Biochemist: The target is an acyl-CoA thioesterase from a Xanthomonadales bacterium: MIAPVLRRSVIDTAERAGPIHPRQTGRRWDNGQPHCTTRDPMSEGTLLIEHEVEVRWRDLDAYNHVNNASFLTFLEEARVRWFGTLPGPWRGPDGEPVLARIETSFKRSIGHPSTVVVRLHAVRAGNTSLVLGHRIEDRRSGEVCADGLTVLVWVSPEDGRPVPLPAMVRRAVAGESMA

The starting nanobody, numbered sequentially like the target, is: QVQLVESGGGLVQAGGSLRLSCAASGRTFDDYAMGWFRQAPGKEREIVGAIDDVVGSTYYADSVRGRVTISRDYAQNTVYLQMNSLKPEDTAVYYCAAISYLNLFNPKRPSSYDYWGQGTQVTVSS

Predicted starting complex, target first:
Amino acid sequence: MIAPVLRRSVIDTAERAGPIHPRQTGRRWDNGQPHCTTRDPMSEGTLLIEHEVEVRWRDLDAYNHVNNASFLTFLEEARVRWFGTLPGPWRGPDGEPVLARIETSFKRSIGHPSTVVVRLHAVRAGNTSLVLGHRIEDRRSGEVCADGLTVLVWVSPEDGRPVPLPAMVRRAVAGESMA
Amino acid sequence: QVQLVESGGGLVQAGGSLRLSCAASGRTFDDYAMGWFRQAPGKEREIVGAIDDVVGSTYYADSVRGRVTISRDYAQNTVYLQMNSLKPEDTAVYYCAAISYLNLFNPKRPSSYDYWGQGTQVTVSS
């Protein structure tokens, strides 16, 4: 049974316009020509973490493939693991991260038993937001099973309004030494 | 805080084209997705389209689909609305607006947007 669910390119609850893909990597213009709406989202930023996840039997759907929802759990595990590598608090009374958006293309099914490698890259950091490039690969074959973008926003626990990134997060995404 | 200033409006004959610009200032420009709205006399402000450049996707209202294109330039902190094949019913004040990624589940609603420009008039004559 080949599960076609893994061929869905985008899960997006906020915007249903088709994928008109503006690439936006161009802070630098060719000879002063403004504009680049194209991004290379998944592999250009600072590598934050490579985290191995063993696929559990409970991660599977009725057809012995990892449920698409479980991919989101793998991504969450990687984010929490990355936060754990930071030298100080990544959340507190002054701010905590919330998941604002996640866009994932499902490229290959994952079965059991298997181990996947989740990689997160810092693609862009605003004042209050962090865009991560994520990639899930089969450890054995090296094949990409899913990739996409995750948007985190730090918010005040008190009123839910956006707040600046914690200093240690900003340093980590800039590639600065934390030790 | 983001400040938004629209330009490029004016008078154009039906079938013509205009390109609107929205210049943004403020260090938090990268934290927002962007939308364009319009308001004709006596009508409510309505979405024209929105751009979510994290995933490179755009939304366009059915009334303008195929005739408009939104693009964004991070180096110039500018969003553009290219409008082609203009019709008299496109006559309106056009507004640029910034929406937090937290609110993107509802990009059609004006109340979801945190910052607004003052608008630029587009008039399409017969």
């Amino acid at each position: 049974m080949i599960a076609p669910v893994l061929r869905r390119s985008v899960i997006d609850t906020a915007e249903r316009a088709g994928p008109i893909h503006p690439r936006q990597t161009g802070r630098r213009w060719d000879n002063g020509q403004p504009h680049c709406t194209t991004r290379d989202p998944m592999s250009e930023g600072t590598l934050l973490i490579e985290h191995e996840v063993e696929v559990r039997w409970r991660d599977l759907d009725a057809y012995n493939h990892v449920n698409n929802a479980s991919f989101l759990t793998f991504l969450e595990e990687a984010r929490v693991r990355w936060f754990g590598t930071l030298p100080g608090p990544w959340r507190g009374p002054d701010g905590e991260p919330v998941l604002a958006r996640i866009e994932t293309s499902f490229k290959r099914s994952i079965g059991h038993p298997s181990t996947v490698v989740v990689r997160l890259h810092a693609v862009r950091a605003g004042n209050t937001s962090l865009v991560l490039g994520h990639r899930i690969e089969d450890r054995r074959s090296g094949e990409v099973c899913a990739d996409g973008l995750t948007v985190l926003v730090w918010v005040s626990p008190e009123d839910g309004r956006p707040v600046p990134l914690p200093a240690m997060v900003r340093r980590a995404v800039a590639g600065e030494s934390m030790a | 805080q983001v400040q938004l200033v629209e330009s490029g409006g004016g008078l154009v004959q039906a079938g013509g084209s205009l390109r609107l610009s929205c210049a943004a200032s403020g260090r938090t420009f990268d934290d927002y997705a962007m939308g364009w709205f319009r308001q004709a006399p006596g009508k409510e402000r309505e979405i024209v389209g929105a751009i979510d450049d994290v995933v490179g996707s755009t939304y366009y209202a059915d009334s303008v689909r195929g005739r408009v294109t939104i693009s964004r330039d991070y180096a110039q902190n500018t969003v553009y609305l290219q409008m082609n094949s203009l019709k008299p019913e496109d006559t309106a004040v056009y507004y640029c607006a910034a929406i937090s990624y937290l609110n993107l589940f509802n990009p059609k609603r004006p109340s979801s947007y945190d910052y607004w420009g003052q608008g630029t008039q587009v008039t399409v004559s017969s």

Structural biologist: Every structure and binding effect we discuss is computed rather than measured.

Biochemist: Is the D31T, Y101P variant worse at binding than the starting design?

Structural biologist: Yes, it is predicted to be worse. The binder's Asp31, in CDR1, hydrogen-bonds to the target's Asn127–Ser129 loop, while its Tyr101, in CDR3, hydrogen-bonds to target Arg124 and rests against Val151. The variant cannot be placed reliably, and either mutation could be responsible. The starting design remains the incumbent.

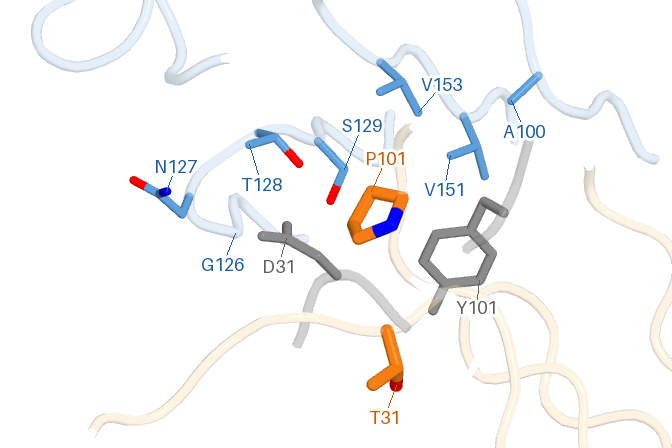
D31T and Y101P are overlaid on the earlier pose near target Gly126–Ser129 and Val151, with old side chains gray, new ones orange and target residues blue. In every panel, a dashed line is a polar contact in that particular model; only those that persist from model to model count as bonds in the text.

Biochemist: Quick question: does S57R improve binding?

Structural biologist: Yes, predicted binding goes up, making this the incumbent. Neither serine nor arginine at this CDR2 position keeps steady contact with the target. The binder shifts and its Leu102 leaves target Ala100, so the contacts don't explain the gain.

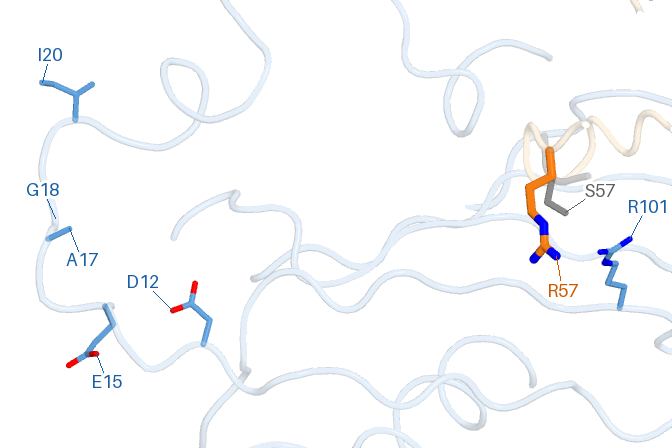
S57R is shown with target Asp12, Glu15 and Arg101.

Biochemist: Consider D31Y with D52E. Does the pair raise, lower or preserve binding?

Structural biologist: It lowers predicted binding. In the incumbent, Asp31 holds the target loop and Asp52, in CDR2, forms a salt bridge with target Arg101. Tyrosine may crowd the loop, or the longer glutamate may misplace its charge, but there is no dependable pose to check.

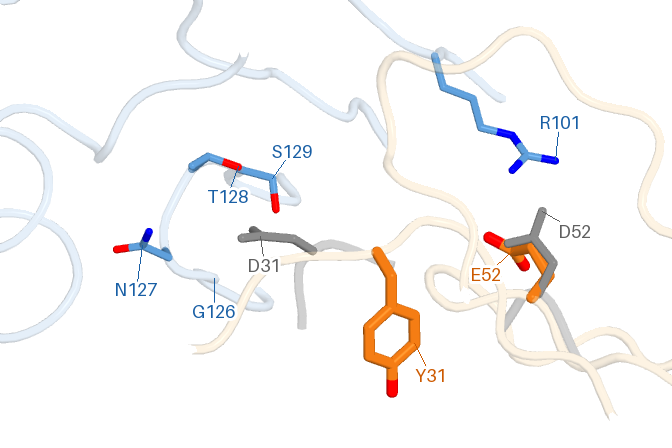
D31Y and D52E are overlaid on the earlier pose beside target Arg101 and Gly126–Ser129.

Biochemist: Might you tell me whether R27S with D53W makes a weaker binder?

Structural biologist: Yes, weaker in the prediction. The binder's Arg27, in CDR1, touches target Asn127 and sits near the like-charged Arg170; serine makes no lasting contact. In CDR2, Trp53 lies against target Arg124, which Asp53 only grazes, but cannot complement its charge. The pose moves, and binder Val55 loses target Glu103. The two mutations' effects can't be separated.

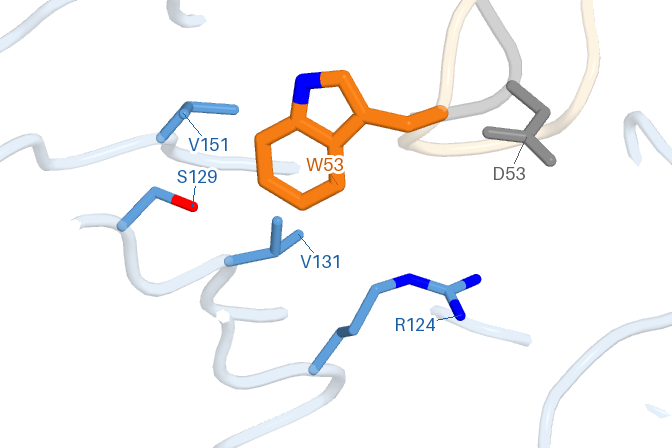
D53W is shown in the new pose, old binder overlaid, near target Arg124 and Val151.

Biochemist: Up, down or flat: how does L102W affect binding?

Structural biologist: Sharply down, as modelled. The binder's Leu102, in CDR3, sits against target Val153 and Pro162, a nonpolar patch suited to leucine. Tryptophan may fit it less well, though the variant's placement is too uncertain to show how.

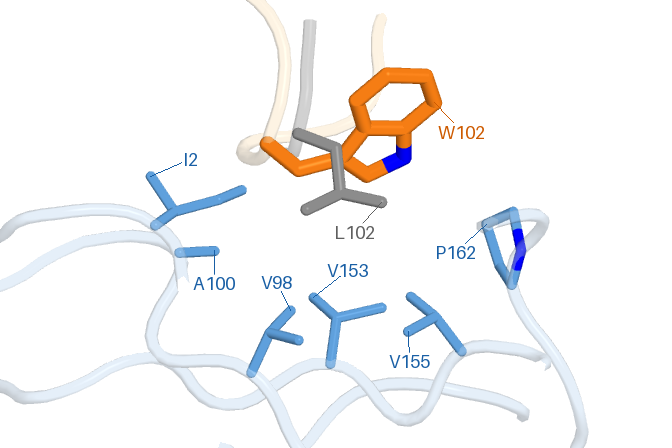
L102W is overlaid on the earlier pose near target Val153, Val155 and Pro162.

Biochemist: Following D30S and V55I, how does the binder compare with the incumbent?

Structural biologist: It is predicted to bind better, and both mutations carry forward. Binder Asp30 leans on target Arg124, whereas Ser30 makes a backbone hydrogen bond to target Ser129. As the pose shifts, binder position 55 trades contact with target Glu103 for Arg101. Serine may let CDR1 settle closer, but neither mutation alone can take the credit.

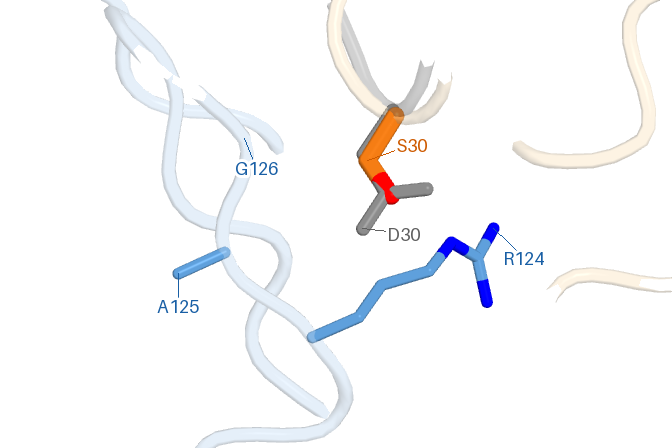
D30S is shown in the new pose, old binder overlaid, beside target Arg124–Gly126.

Biochemist: Is the I55W variant worse at binding than the incumbent?

Structural biologist: Yes, far worse by prediction. Binder Ile55 touches target Arg101; tryptophan also reaches Leu149 and Val151 and hydrogen-bonds to Glu103. The binder shifts, bringing its Arg57 into a salt bridge with target Glu103 but also near the positive Arg101. Its Arg27 loses contacts with target Gly126 and Arg170 and a backbone hydrogen bond with Asn127. The ring seems to gain contacts at CDR1's expense.

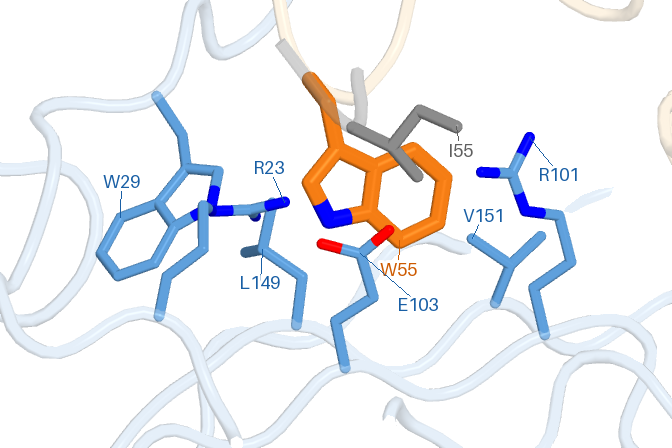
I55W is shown in the new pose, old binder overlaid, with target Arg101, Glu103, Leu149 and Val151.

Biochemist: Does S30L make it bind better?

Structural biologist: No, it is expected to bind worse. Leucine touches target Ala125 and Gly126 but gives up the backbone hydrogen bond to Ser129. Binder Arg27 and framework Tyr74 also lose hydrogen bonds to target Asn127 and Arg124, respectively. The extra bulk probably nudges the binder out of position.

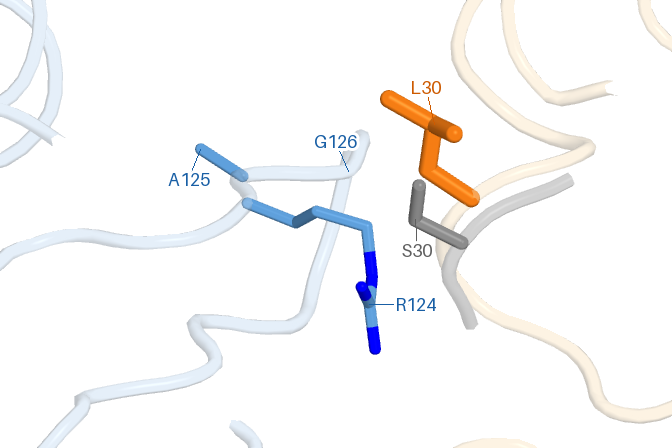
S30L is shown beside target Arg124, Ala125 and Gly126.

Biochemist: Consider Y101F. Does it raise, lower or preserve binding?

Structural biologist: It greatly lowers computed binding. The binder's Tyr101 rests against target Arg101 and Val151, with a backbone hydrogen bond to that arginine. Phenylalanine lacks only the hydroxyl, yet yields no trustworthy pose. The hydroxyl appears to matter, though these contacts don't show why.

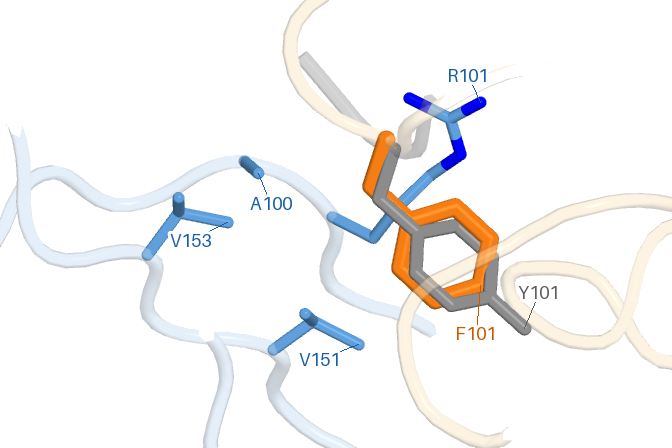
Y101F is overlaid on the earlier pose near target Arg101, Val151 and Val153.

Biochemist: I wonder whether D31T alone makes a weaker binder.

Structural biologist: Yes, much weaker in the prediction. Binder Asp31 hydrogen-bonds to the backbone of target Asn127, Thr128 and Ser129, and to the last two side chains. The variant has no reliable placement. Threonine, neutral and branched, probably cannot replace a carboxylate that accepts hydrogen bonds from several directions.

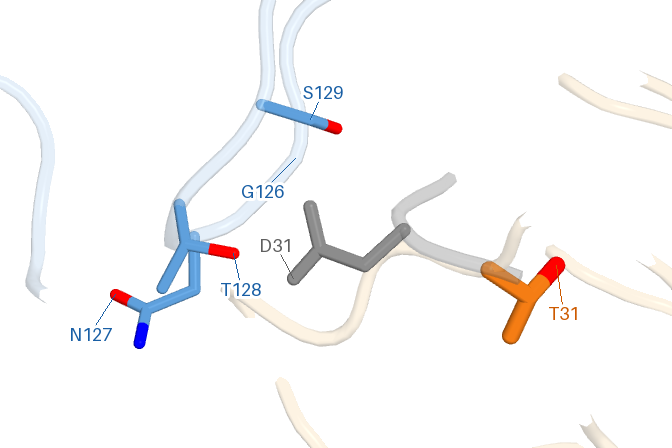
D31T is overlaid on the earlier pose at target Gly126–Ser129.

Biochemist: Up, down or flat for D31H with V54L?

Structural biologist: Far down, as computed, with no convincing pose. Histidine removes the same carboxylate, while leucine enlarges binder Val54 where it meets target Val151. Losing Asp31 is a plausible cause given the previous trial, but V54L may contribute.

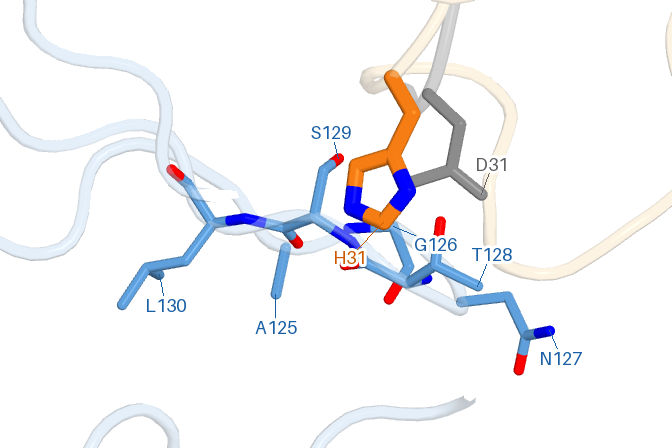
D31H is overlaid on the earlier pose at target Ala125–Leu130.

Biochemist: Following G56K and L104P, how does binding compare with the incumbent's?

Structural biologist: It is predicted to be better, and both are kept. Binder Gly56 has no steady partner, whereas lysine reaches from CDR2 to form a salt bridge with target Glu103. In CDR3, position 104 only brushes target Arg101 as either leucine or proline. The new charge pair is a plausible explanation, but this trial doesn't isolate it.

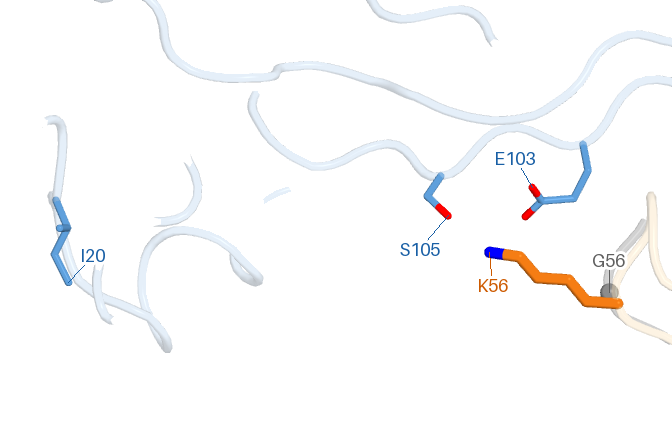
G56K is shown with target Ile20, Glu103 and Ser105.

Biochemist: On this incumbent, is L102W worse at binding?

Structural biologist: Yes, worse as modelled. Tryptophan keeps leucine's contacts with target Val153, Val155 and Pro162, adds Val98 and hydrogen-bonds to the Gly160 backbone. However, the binder moves, and its Ser30 loses the hydrogen bond to target Ser129. Accommodating the ring may compromise the fit elsewhere.

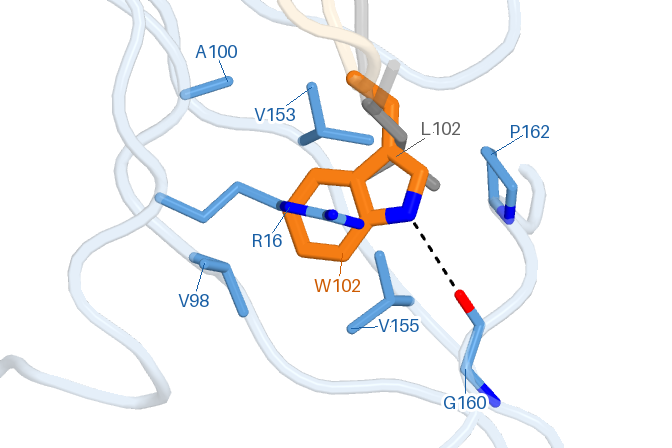
L102W is shown among target Val98, Val153, Val155, Gly160 and Pro162.

Biochemist: Does pairing S30D with L102W improve binding?

Structural biologist: No, predicted binding falls. Binder Trp102 makes those same contacts plus one with target Ala100, and binder Val54 gains target Val131. But Asp30 only skims the target, without Ser30's backbone hydrogen bond, and binder Arg27 loses its own to target Asn127. Again, added packing apparently fails to offset a loosened CDR1.

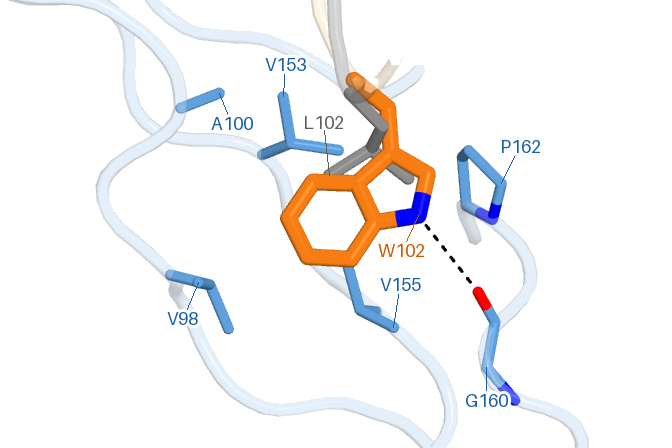
L102W is shown with target Val98, Ala100, Val153, Gly160 and Pro162.

Biochemist: Consider I55W with Lys56 now beside it. Does it raise, lower or preserve binding?

Structural biologist: It lowers predicted binding steeply. Binder Ile55 lies against target Arg101, while the tryptophan variant cannot be positioned with confidence. Both trials of this mutation suggest the ring is too large here.

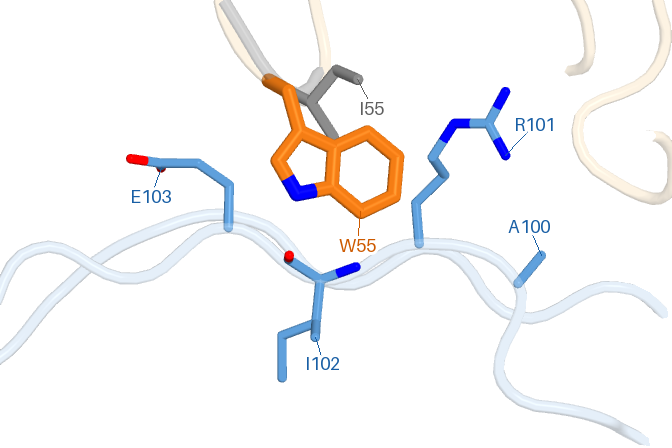
I55W is overlaid on the earlier pose near target Ala100–Glu103.

Biochemist: Which design is best overall?

Structural biologist: The one carrying D30S, V55I, G56K, S57R and L104P. It is predicted to bind far better than the start, with moderate confidence in its interface: QVQLVESGGGLVQAGGSLRLSCAASGRTFSDYAMGWFRQAPGKEREIVGAIDDVIKRTYYADSVRGRVTISRDYAQNTVYLQMNSLKPEDTAVYYCAAISYLNPFNPKRPSSYDYWGQGTQVTVSS

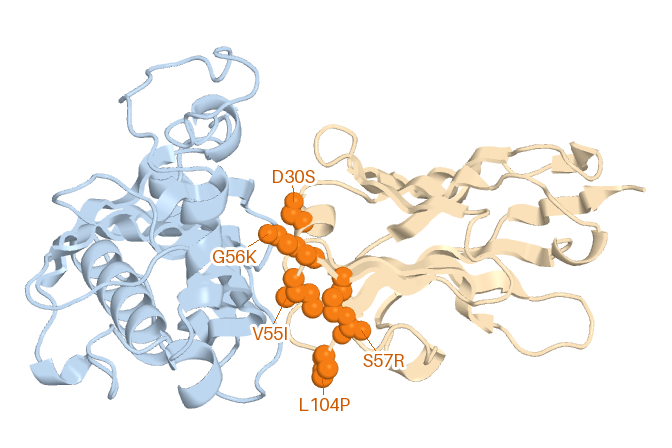
The final complex shows the target in pale blue and the binder in pale orange, with side chains changed from the start as orange spheres.

Biochemist: What does this target want from a binder?

Structural biologist: The predictions favor aspartate at binder position 31 for the target's Asn127–Ser129 loop, with Arg27 and a small Ser30 adding backbone hydrogen bonds. They favor complementary charges: binder Asp52, Asp53 and Lys56 opposite target Arg101, Arg124 and Glu103, respectively, although none is tested alone. Arg57 helps for unclear reasons.

Against the nonpolar strand surface around target Val151 and Val153, the favored design places Val54, Tyr101 with its hydroxyl intact, and Leu102, while its Ile55 rests on target Arg101. The predictions argue against replacing binder Asp31 or Tyr101, and against leucine at 30 or tryptophan at 55 or 102, where new local contacts come with lost hydrogen bonds at the target loop.